# Designing a nanobody against a DUF736 domain-containing protein

The target is a DUF736 domain-containing protein from Hyphomicrobiales.

Target sequence: MPNHLFEPTANGYAGRVRLFGIDEAIVLVGIDPSDAENAPAYRIHLDDEDGAEIGAAWKRVGERAGDYIALEIDSPLFLTVFRPALFQADDDGRTFRLAWKRPRQREDRS

Starting nanobody, numbered sequentially rather than by an antibody scheme: QVQLQESGGGLVQAGGSLRLSCAASGRTFSIVLMGWFRQAPGKEREFVTAISWNSPRTNYADSVKGRFTISRDNAKNTAYLQMNSLKPEDTAVYYCAGLVYDDDPERGLVDYWGQGTQVTVSS

This is the structural model for those sequences.
Amino acid sequence: MPNHLFEPTANGYAGRVRLFGIDEAIVLVGIDPSDAENAPAYRIHLDDEDGAEIGAAWKRVGERAGDYIALEIDSPLFLTVFRPALFQADDDGRTFRLAWKRPRQREDRS
Amino acid sequence: QVQLQESGGGLVQAGGSLRLSCAASGRTFSIVLMGWFRQAPGKEREFVTAISWNSPRTNYADSVKGRFTISRDNAKNTAYLQMNSLKPEDTAVYYCAGLVYDDDPERGLVDYWGQGTQVTVSS
Repeated sequence: MPNHLFEPTANGYAGRVRLFGIDEAIVLVGIDPSDAENAPAYRIHLDDEDGAEIGAAWKRVGERAGDYIALEIDSPLFLTVFRPALFQADDDGRTFRLAWKRPRQREDRS
Repeated sequence: QVQLQESGGGLVQAGGSLRLSCAASGRTFSIVLMGWFRQAPGKEREFVTAISWNSPRTNYADSVKGRFTISRDNAKNTAYLQMNSLKPEDTAVYYCAGLVYDDDPERGLVDYWGQGTQVTVSS
């Protein structure tokens, strides 16, 4: 599968998704903390922070993977709802990888 | 783990119609998308259309909108491409492609391709 590299920004992450006729830049933009149940940590926008909102993302902890960011992308441009995960790809936290794997959640309550 | 087999290609006059089929076999319950690409002589392979396997969403290249229709039959694990109002520039080898979650969690989403079927549109 495509190897999608993302970089941190001042308030989130930015990168490009290439998948099955799709070739789009996206950005994750941090959201102020909320008390709402399962509130997202990021909004996902097409192209840049002013672009169309195409989804949301949540901070998660995986059983094997440790910390990651779960994305939900729900846009007609992507043909279906995609739920990839964003993982740190290097020791310095400068590069992140978008993966289409189905990470396992920690088993406590979901 | 998934095999794709196209059928329905052939020779047709401009203005005519043709219907392609793509039958999937193997581990088909993990299919996410099915679609069609094409490659004309001397050109790079280009996206034609795709359909979500789990929703009604479709996408079409601008060059085929209004003329081509993709559909699916999940019970038969088959995608169809109805090509109407065919033009000589539609002449190409048409490849079915599928996007599938792999059984190995380390691999994630994997694309599979058919062998291709020739469509020739005479002027």

All structures and binding outcomes here are computational predictions, and none has been measured.

## Round 1

Does Y101M/L109V make the nanobody bind better than the starting design, our first reference?

Prediction: No, binding stays about the same, so the reference stands. In CDR3, M101 reaches target K101 and P103 as well as R102, which the tyrosine already touched. V109, like leucine, rests against target W100. The wider contact brings no evident gain.

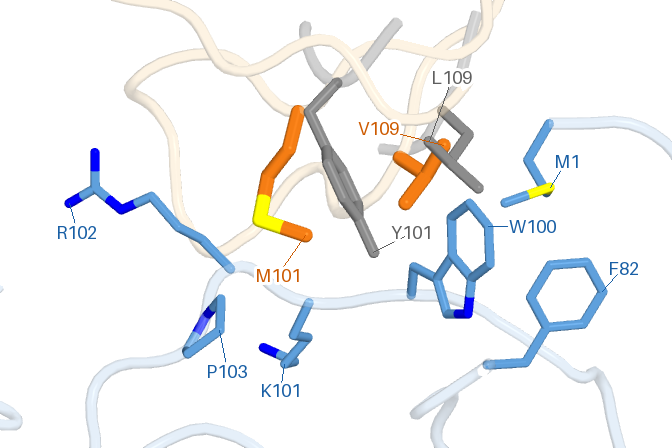
Y101M/L109V near target W100, K101, R102 and P103, with old side chains gray, new ones orange and target residues blue. These views use one predicted model apiece and draw its polar contacts as dashes; the description keeps to bonds found in a majority of the models.

## Round 2

Is L99F worth pursuing for binding?

Prediction: Yes, it binds better and becomes the reference. In CDR3, leucine touched target L19 and F20, while phenylalanine meets only F20, perhaps benefiting from ring-to-ring contact. The pose shifts: binder A50 and A97 leave F20, L33 reaches target T80, and R57 and N59 gain hydrogen bonds to the target backbone at F78 and F20, respectively.

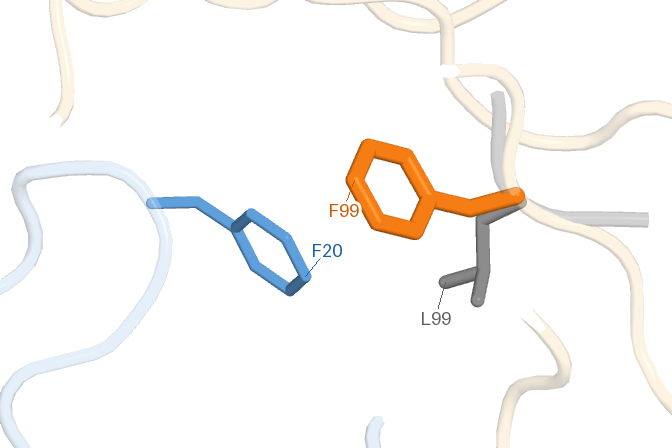
L99F beside target F20, with the old binder laid onto the new pose.

## Round 3

How does L33F/G108S change affinity for the target?

Prediction: It probably lowers it sharply, and no reliable complex emerges. L33 in CDR1 sat against target F20, L79 and T80, where a ring may be too bulky. G108 in CDR3 only grazed target R83, W100 and R102, but its flexibility could matter. We keep neither change.

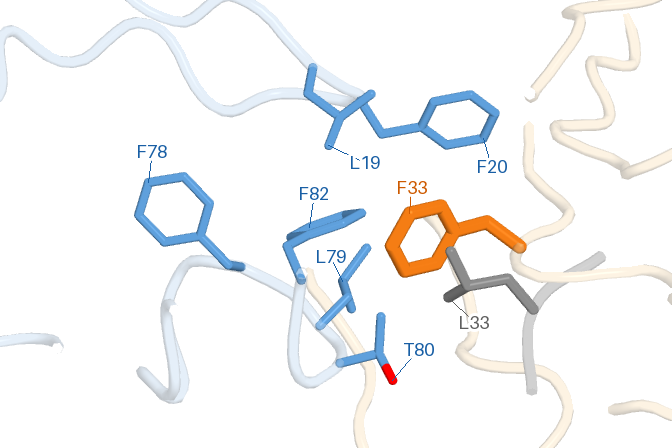
L33F among target F20, L79, T80 and F82.

## Round 4

Is L33I predicted to be the better binder?

Prediction: No, it is comparable, and the reference keeps leucine. Isoleucine preserves contact with target F20 and L79 and trades T80 for F82, while binder F99 gains target W100. This hydrophobic site appears to accept either branching pattern.

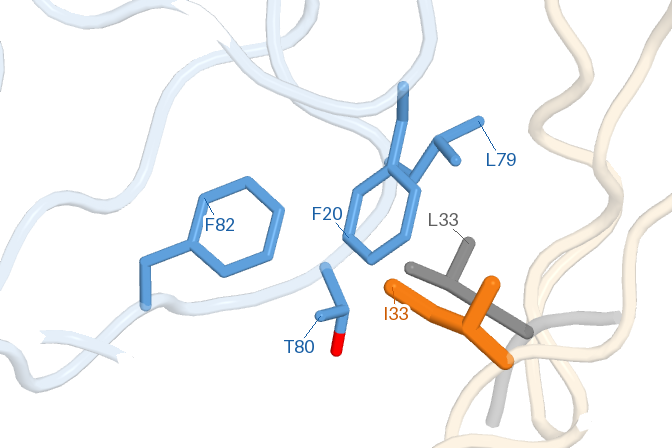
L33I among target F20, L79, T80 and F82.

## Round 5

How does L33R/T58G/N59T stack up against the reference?

Prediction: Far behind, with no dependable pose. Arginine brings charge to the hydrophobic site by target F20 and L79. In CDR2, T58 only brushed L79, but N59 hydrogen-bonded to the target backbone at F20 and G21, which the shorter threonine may not reach. Buried charge and lost bonds are both plausible causes.

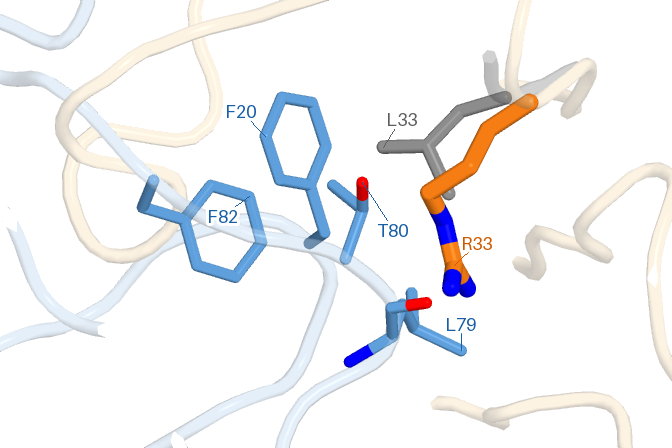
L33R near target F20, L79, T80 and F82, with the variant laid onto the earlier pose.

## Round 6

Does F99Y improve binding?

Prediction: No, it binds worse, so F99 stays. Tyrosine keeps target F20 and adds L19, but the pose moves and binder L109 loses F20. The added hydroxyl may be costly to accommodate in such nonpolar surroundings.

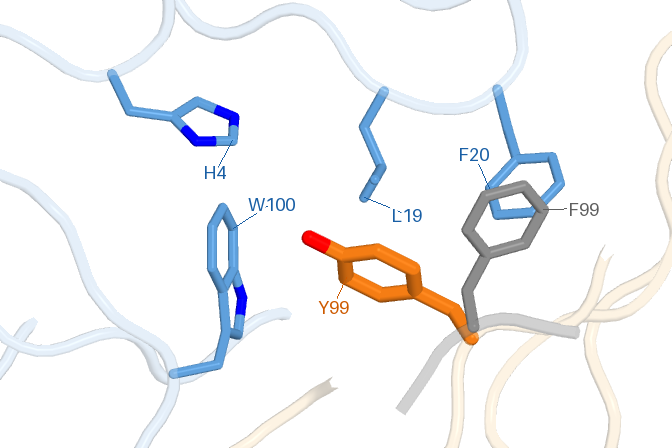
F99Y near target L19, F20 and W100, with the old binder laid onto the new pose.

## Round 7

Is R107G worth pursuing for binding?

Prediction: No, it binds worse, and R107 stays. This CDR3 arginine lay against target R104, so removing it ends a like-charge pairing, but glycine merely skims target W100 and K101. In the shifted pose, binder A50 and A97 regain target F20 and F99 regains L19, while L33 loses T80 and L109 loses F20. Perhaps glycine loosens the loop, though the contacts do not settle it.

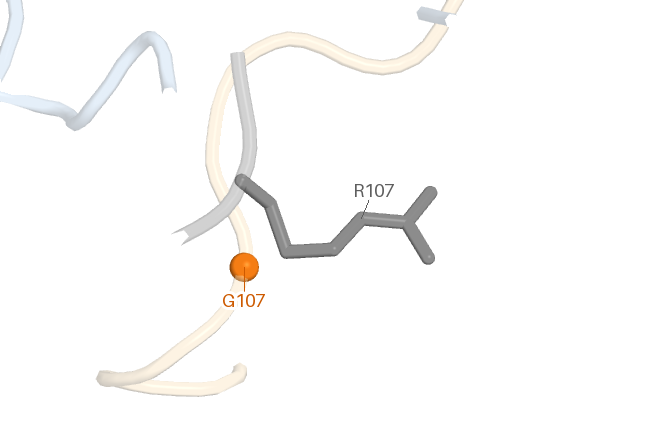
R107G, with the old binder laid onto the new pose and no target residue close enough to draw.

## Round 8

How does L33I/S52G/D111T change affinity?

Prediction: It probably raises it, and all three changes enter the reference. I33 again trades target T80 for F82. G52 in CDR2, like serine, just brushes target L79. At the end of CDR3, T111 gives up the aspartate's salt bridge with target K101 and lightly touches F20.

The binder resettles. Its R57 gains a salt bridge with target D74, S55 hydrogen-bonds to the backbone of target L79, and A50 meets target F20. Binder L109 leaves F20, and R107 moves away from target R104. Since L33I alone was neutral, the other changes probably contribute, but we cannot separate them.

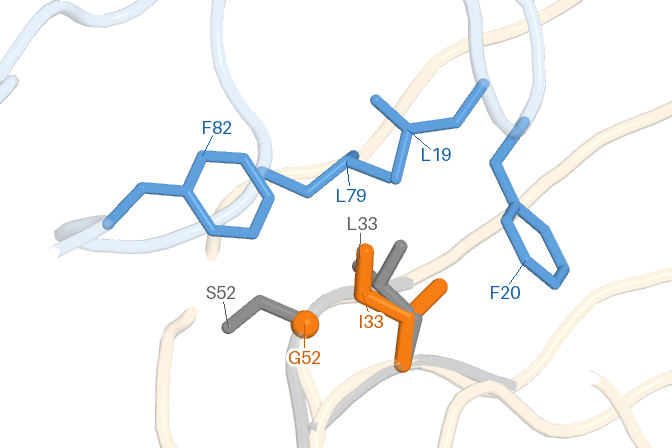
L33I/S52G near target L19, F20, L79 and F82, with the old binder laid onto the new pose.

## Round 9

Is G52T/A97G/L109R predicted to be the better binder?

Prediction: No, it is far worse, without a credible complex. Threonine adds bulk near target L79, and glycine removes the CDR3 methyl group that touched target F20. Arginine replaces a leucine that both leaned on target W100 and shared a backbone hydrogen bond with it. Any of these could be responsible.

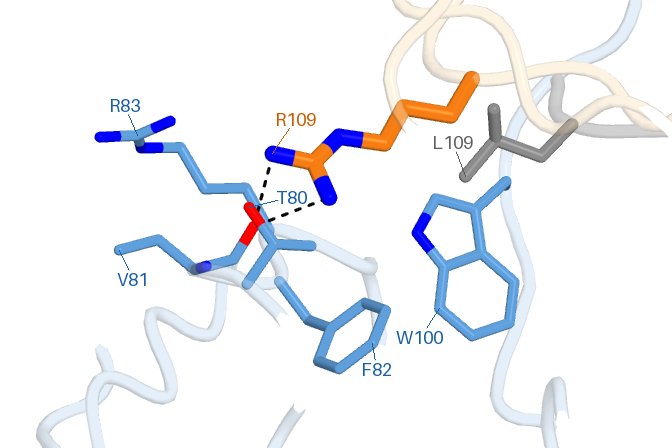
L109R near target F82, R83 and W100.

## Round 10

How does R57T/A97I compare with the reference?

Prediction: It falls far behind, and its placement is uncertain. R57 in CDR2 paired with target D74, hydrogen-bonded to the backbone of S75 and touched P76 and L79. Threonine has neither that charge nor that reach. Isoleucine at 97 may also crowd target F20.

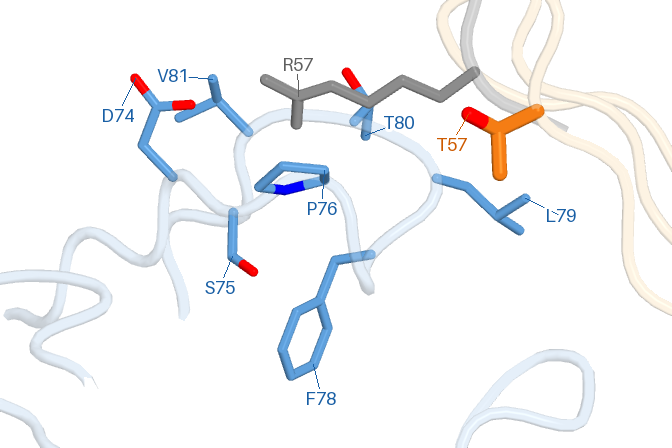
R57T near target D74, S75, P76 and L79.

## Round 11

Does A50L make the nanobody bind better?

Prediction: No, it binds far worse, and no convincing pose is found. A50 in CDR2 sat directly against target F20. This single change suggests a tight fit, where even a hydrophobic side chain can be too large.

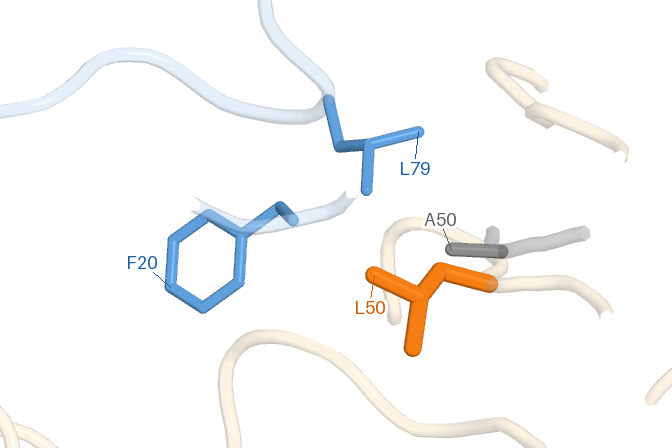
A50L beside target F20 and L79.

## Round 12

Is F29H/L109F worth pursuing for binding?

Prediction: No, it binds worse, so we keep neither change. Position 29 in CDR1 has no stable target contact with either residue. F109 still touches target W100 but loses the backbone hydrogen bond. That loss may explain the decline, although an indirect effect of H29 remains possible.

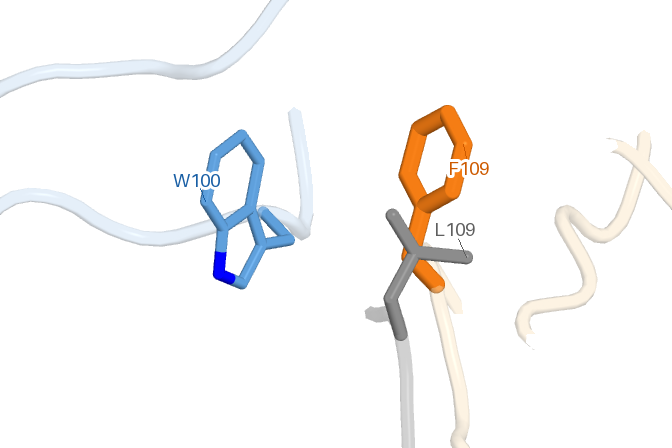
L109F beside target W100.

## Round 13

How does I33M/S55R change affinity?

Prediction: It probably lowers it greatly, leaving no trustworthy pose. I33 fitted against target F20, L79 and F82, and methionine is longer and more flexible. S55 in CDR2 bonded to the backbone of target L79 and touched T80, a close approach that arginine may be too large to make.

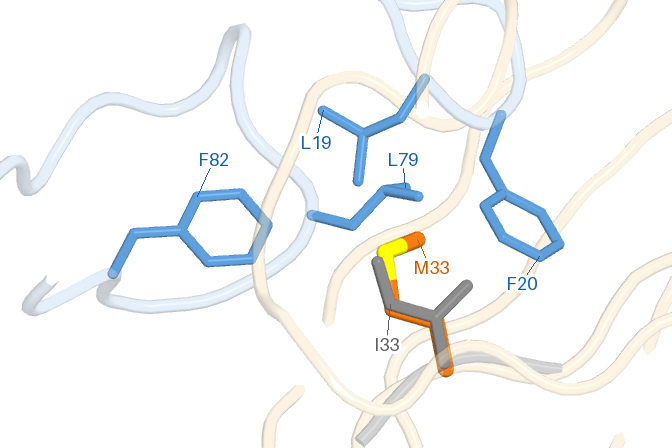
I33M near target F20, L79 and F82, with the variant laid onto the earlier pose.

## Round 14

Is F29D/N54D predicted to be the better binder?

Prediction: Yes, and it becomes the reference. Position 29 still makes no lasting target contact. In CDR2, N54 had none either, but D54 hydrogen-bonds to target T80. A carboxylate is a good acceptor for a threonine hydroxyl, so this is the likelier source of the gain, though neither change is tested alone.

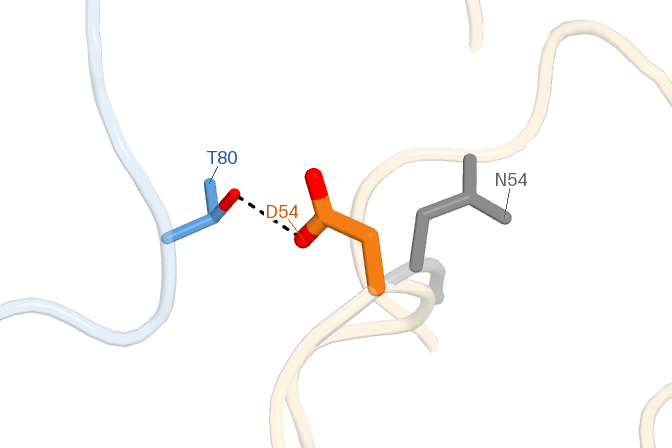
N54D beside target T80.

## Round 15

How does V32P/A50P/R57M stack up against the reference?

Prediction: Far behind, with no reliable docking. V32 in CDR1 grazed target T80, and A50 touched F20. Prolines there could distort the binder's backbone. Methionine cannot reproduce the salt bridge from R57 to target D74, or its hydrogen bonds to the backbone of S75 and F78.

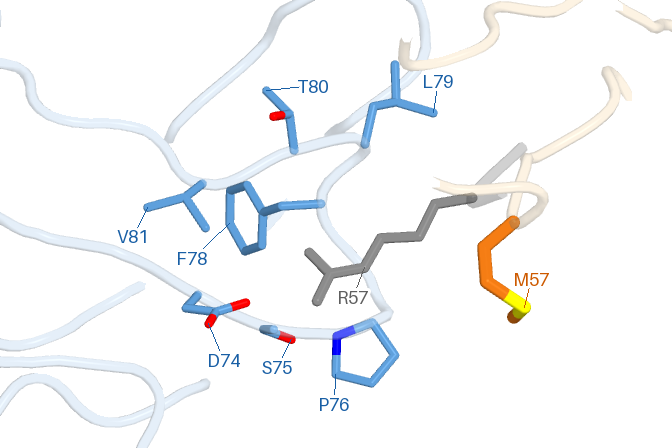
R57M near target D74, S75 and F78, with the variant laid onto the earlier pose.

## Round 16

Does G108L/L109M improve binding?

Prediction: No, it binds far worse. G108 only skimmed target W100 and K101, whereas leucine presses against target A99 and W100. But the pose shifts, and M109 holds no steady contact, losing both the packing and the backbone bond with W100. The new contacts apparently do not make up for this.

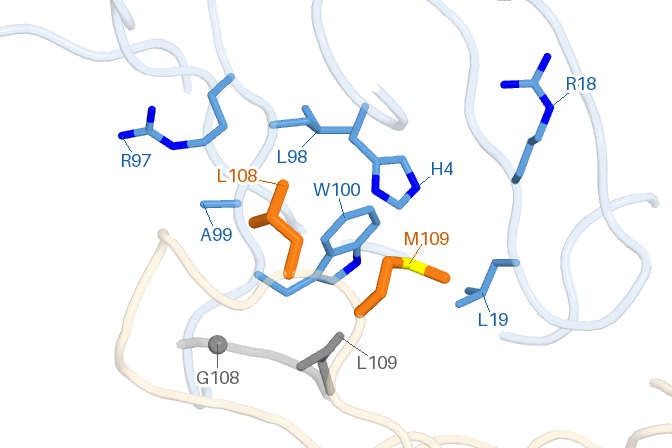
G108L/L109M near target A99 and W100, with the old binder laid onto the new pose.

## Round 17

Is S55T/Y101W worth pursuing for binding?

Prediction: Yes, it binds better, and both changes join the reference. T55 keeps serine's hydrogen bond to the backbone of target L79 and adds contact with T80, plausibly through its extra methyl group. Binder Y101 had no persistent contact, while W101 lightly touches target W100. Either change could contribute.

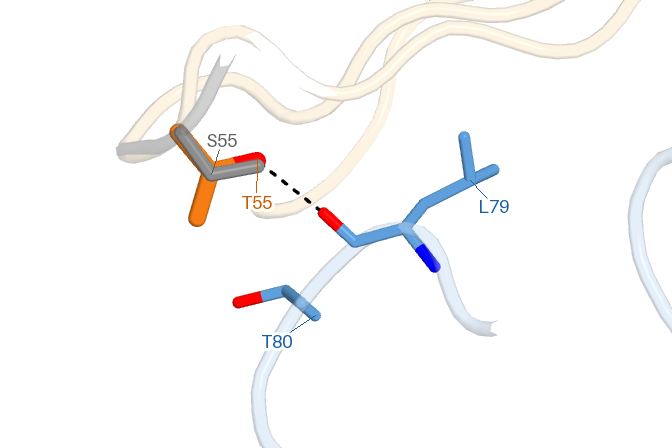
S55T beside target L79 and T80.

## Round 18

How does D54G/L109Y change affinity?

Prediction: It probably lowers it sharply, so the reference stands. Glycine forfeits the hydrogen bond to target T80, and binder T55 also loses its contact there. Y109 touches target W100 and R83 and bonds to the backbone of R83, but loses the backbone bond with W100. Weakening both sites probably outweighs the new interactions.

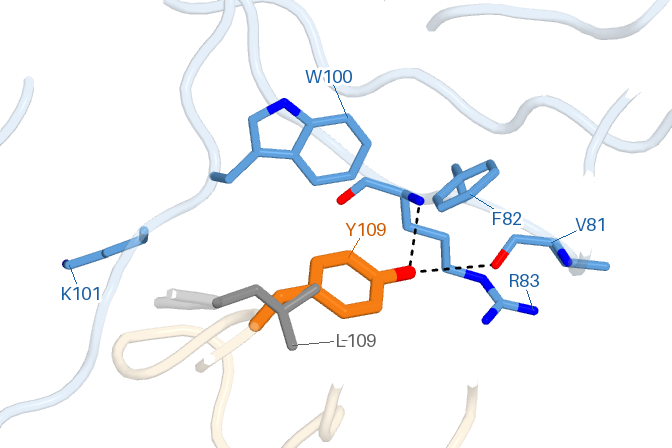
L109Y near target F82, R83 and W100.

## What the target wants from a binder

The best design comes from round 17 and carries F29D/L33I/S52G/N54D/S55T/L99F/Y101W/D111T. It is predicted to bind far better than the start, with a confidently modelled interface.

Final sequence: QVQLQESGGGLVQAGGSLRLSCAASGRTDSIVIMGWFRQAPGKEREFVTAIGWDTPRTNYADSVKGRFTISRDNAKNTAYLQMNSLKPEDTAVYYCAGFVWDDDPERGLVTYWGQGTQVTVSS

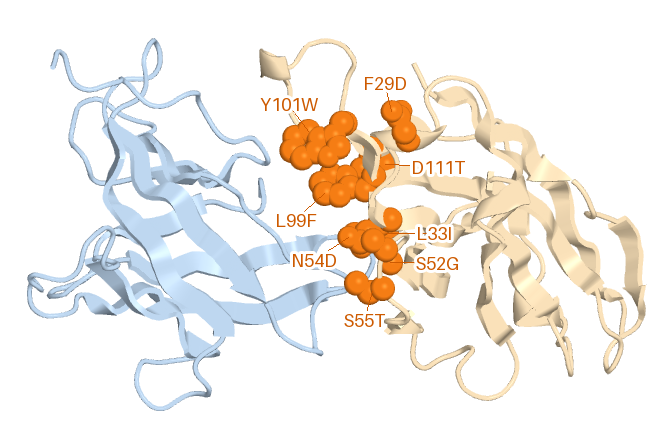
The final complex, with the target pale blue, the binder pale orange and side chains that differ from the start as orange spheres.

The predictions favor a close, mostly hydrophobic fit around target F20, formed by binder I33, A50, A97, F99 and T111 with framework F37 and F47. Position 99 does best with phenylalanine, ahead of leucine and tyrosine. Position 33 accepts leucine or isoleucine, and 50 appears to need a small side chain.

Along target D74 to T80, they favor precisely placed polar groups in CDR2. Binder R57 pairs with D74 and bonds to the target backbone, D54 bonds to T80, and T55 bonds to the backbone of L79. Nearby, binder N59 bonds to the backbone of target F20 and G21.

In CDR3, they favor keeping L109 against target W100 with the backbone hydrogen bond intact, although valine was tolerated early on. Binder E106 also forms a salt bridge with target R64, which no round tests.

The predictions argue against bulk at 50, a hydroxyl at 99 and glycine at 107. More tentatively, because these changes came in combinations, they argue against replacing R57 or G108, putting long or aromatic residues at 33 or 109, and trading established hydrogen bonds for extra contact.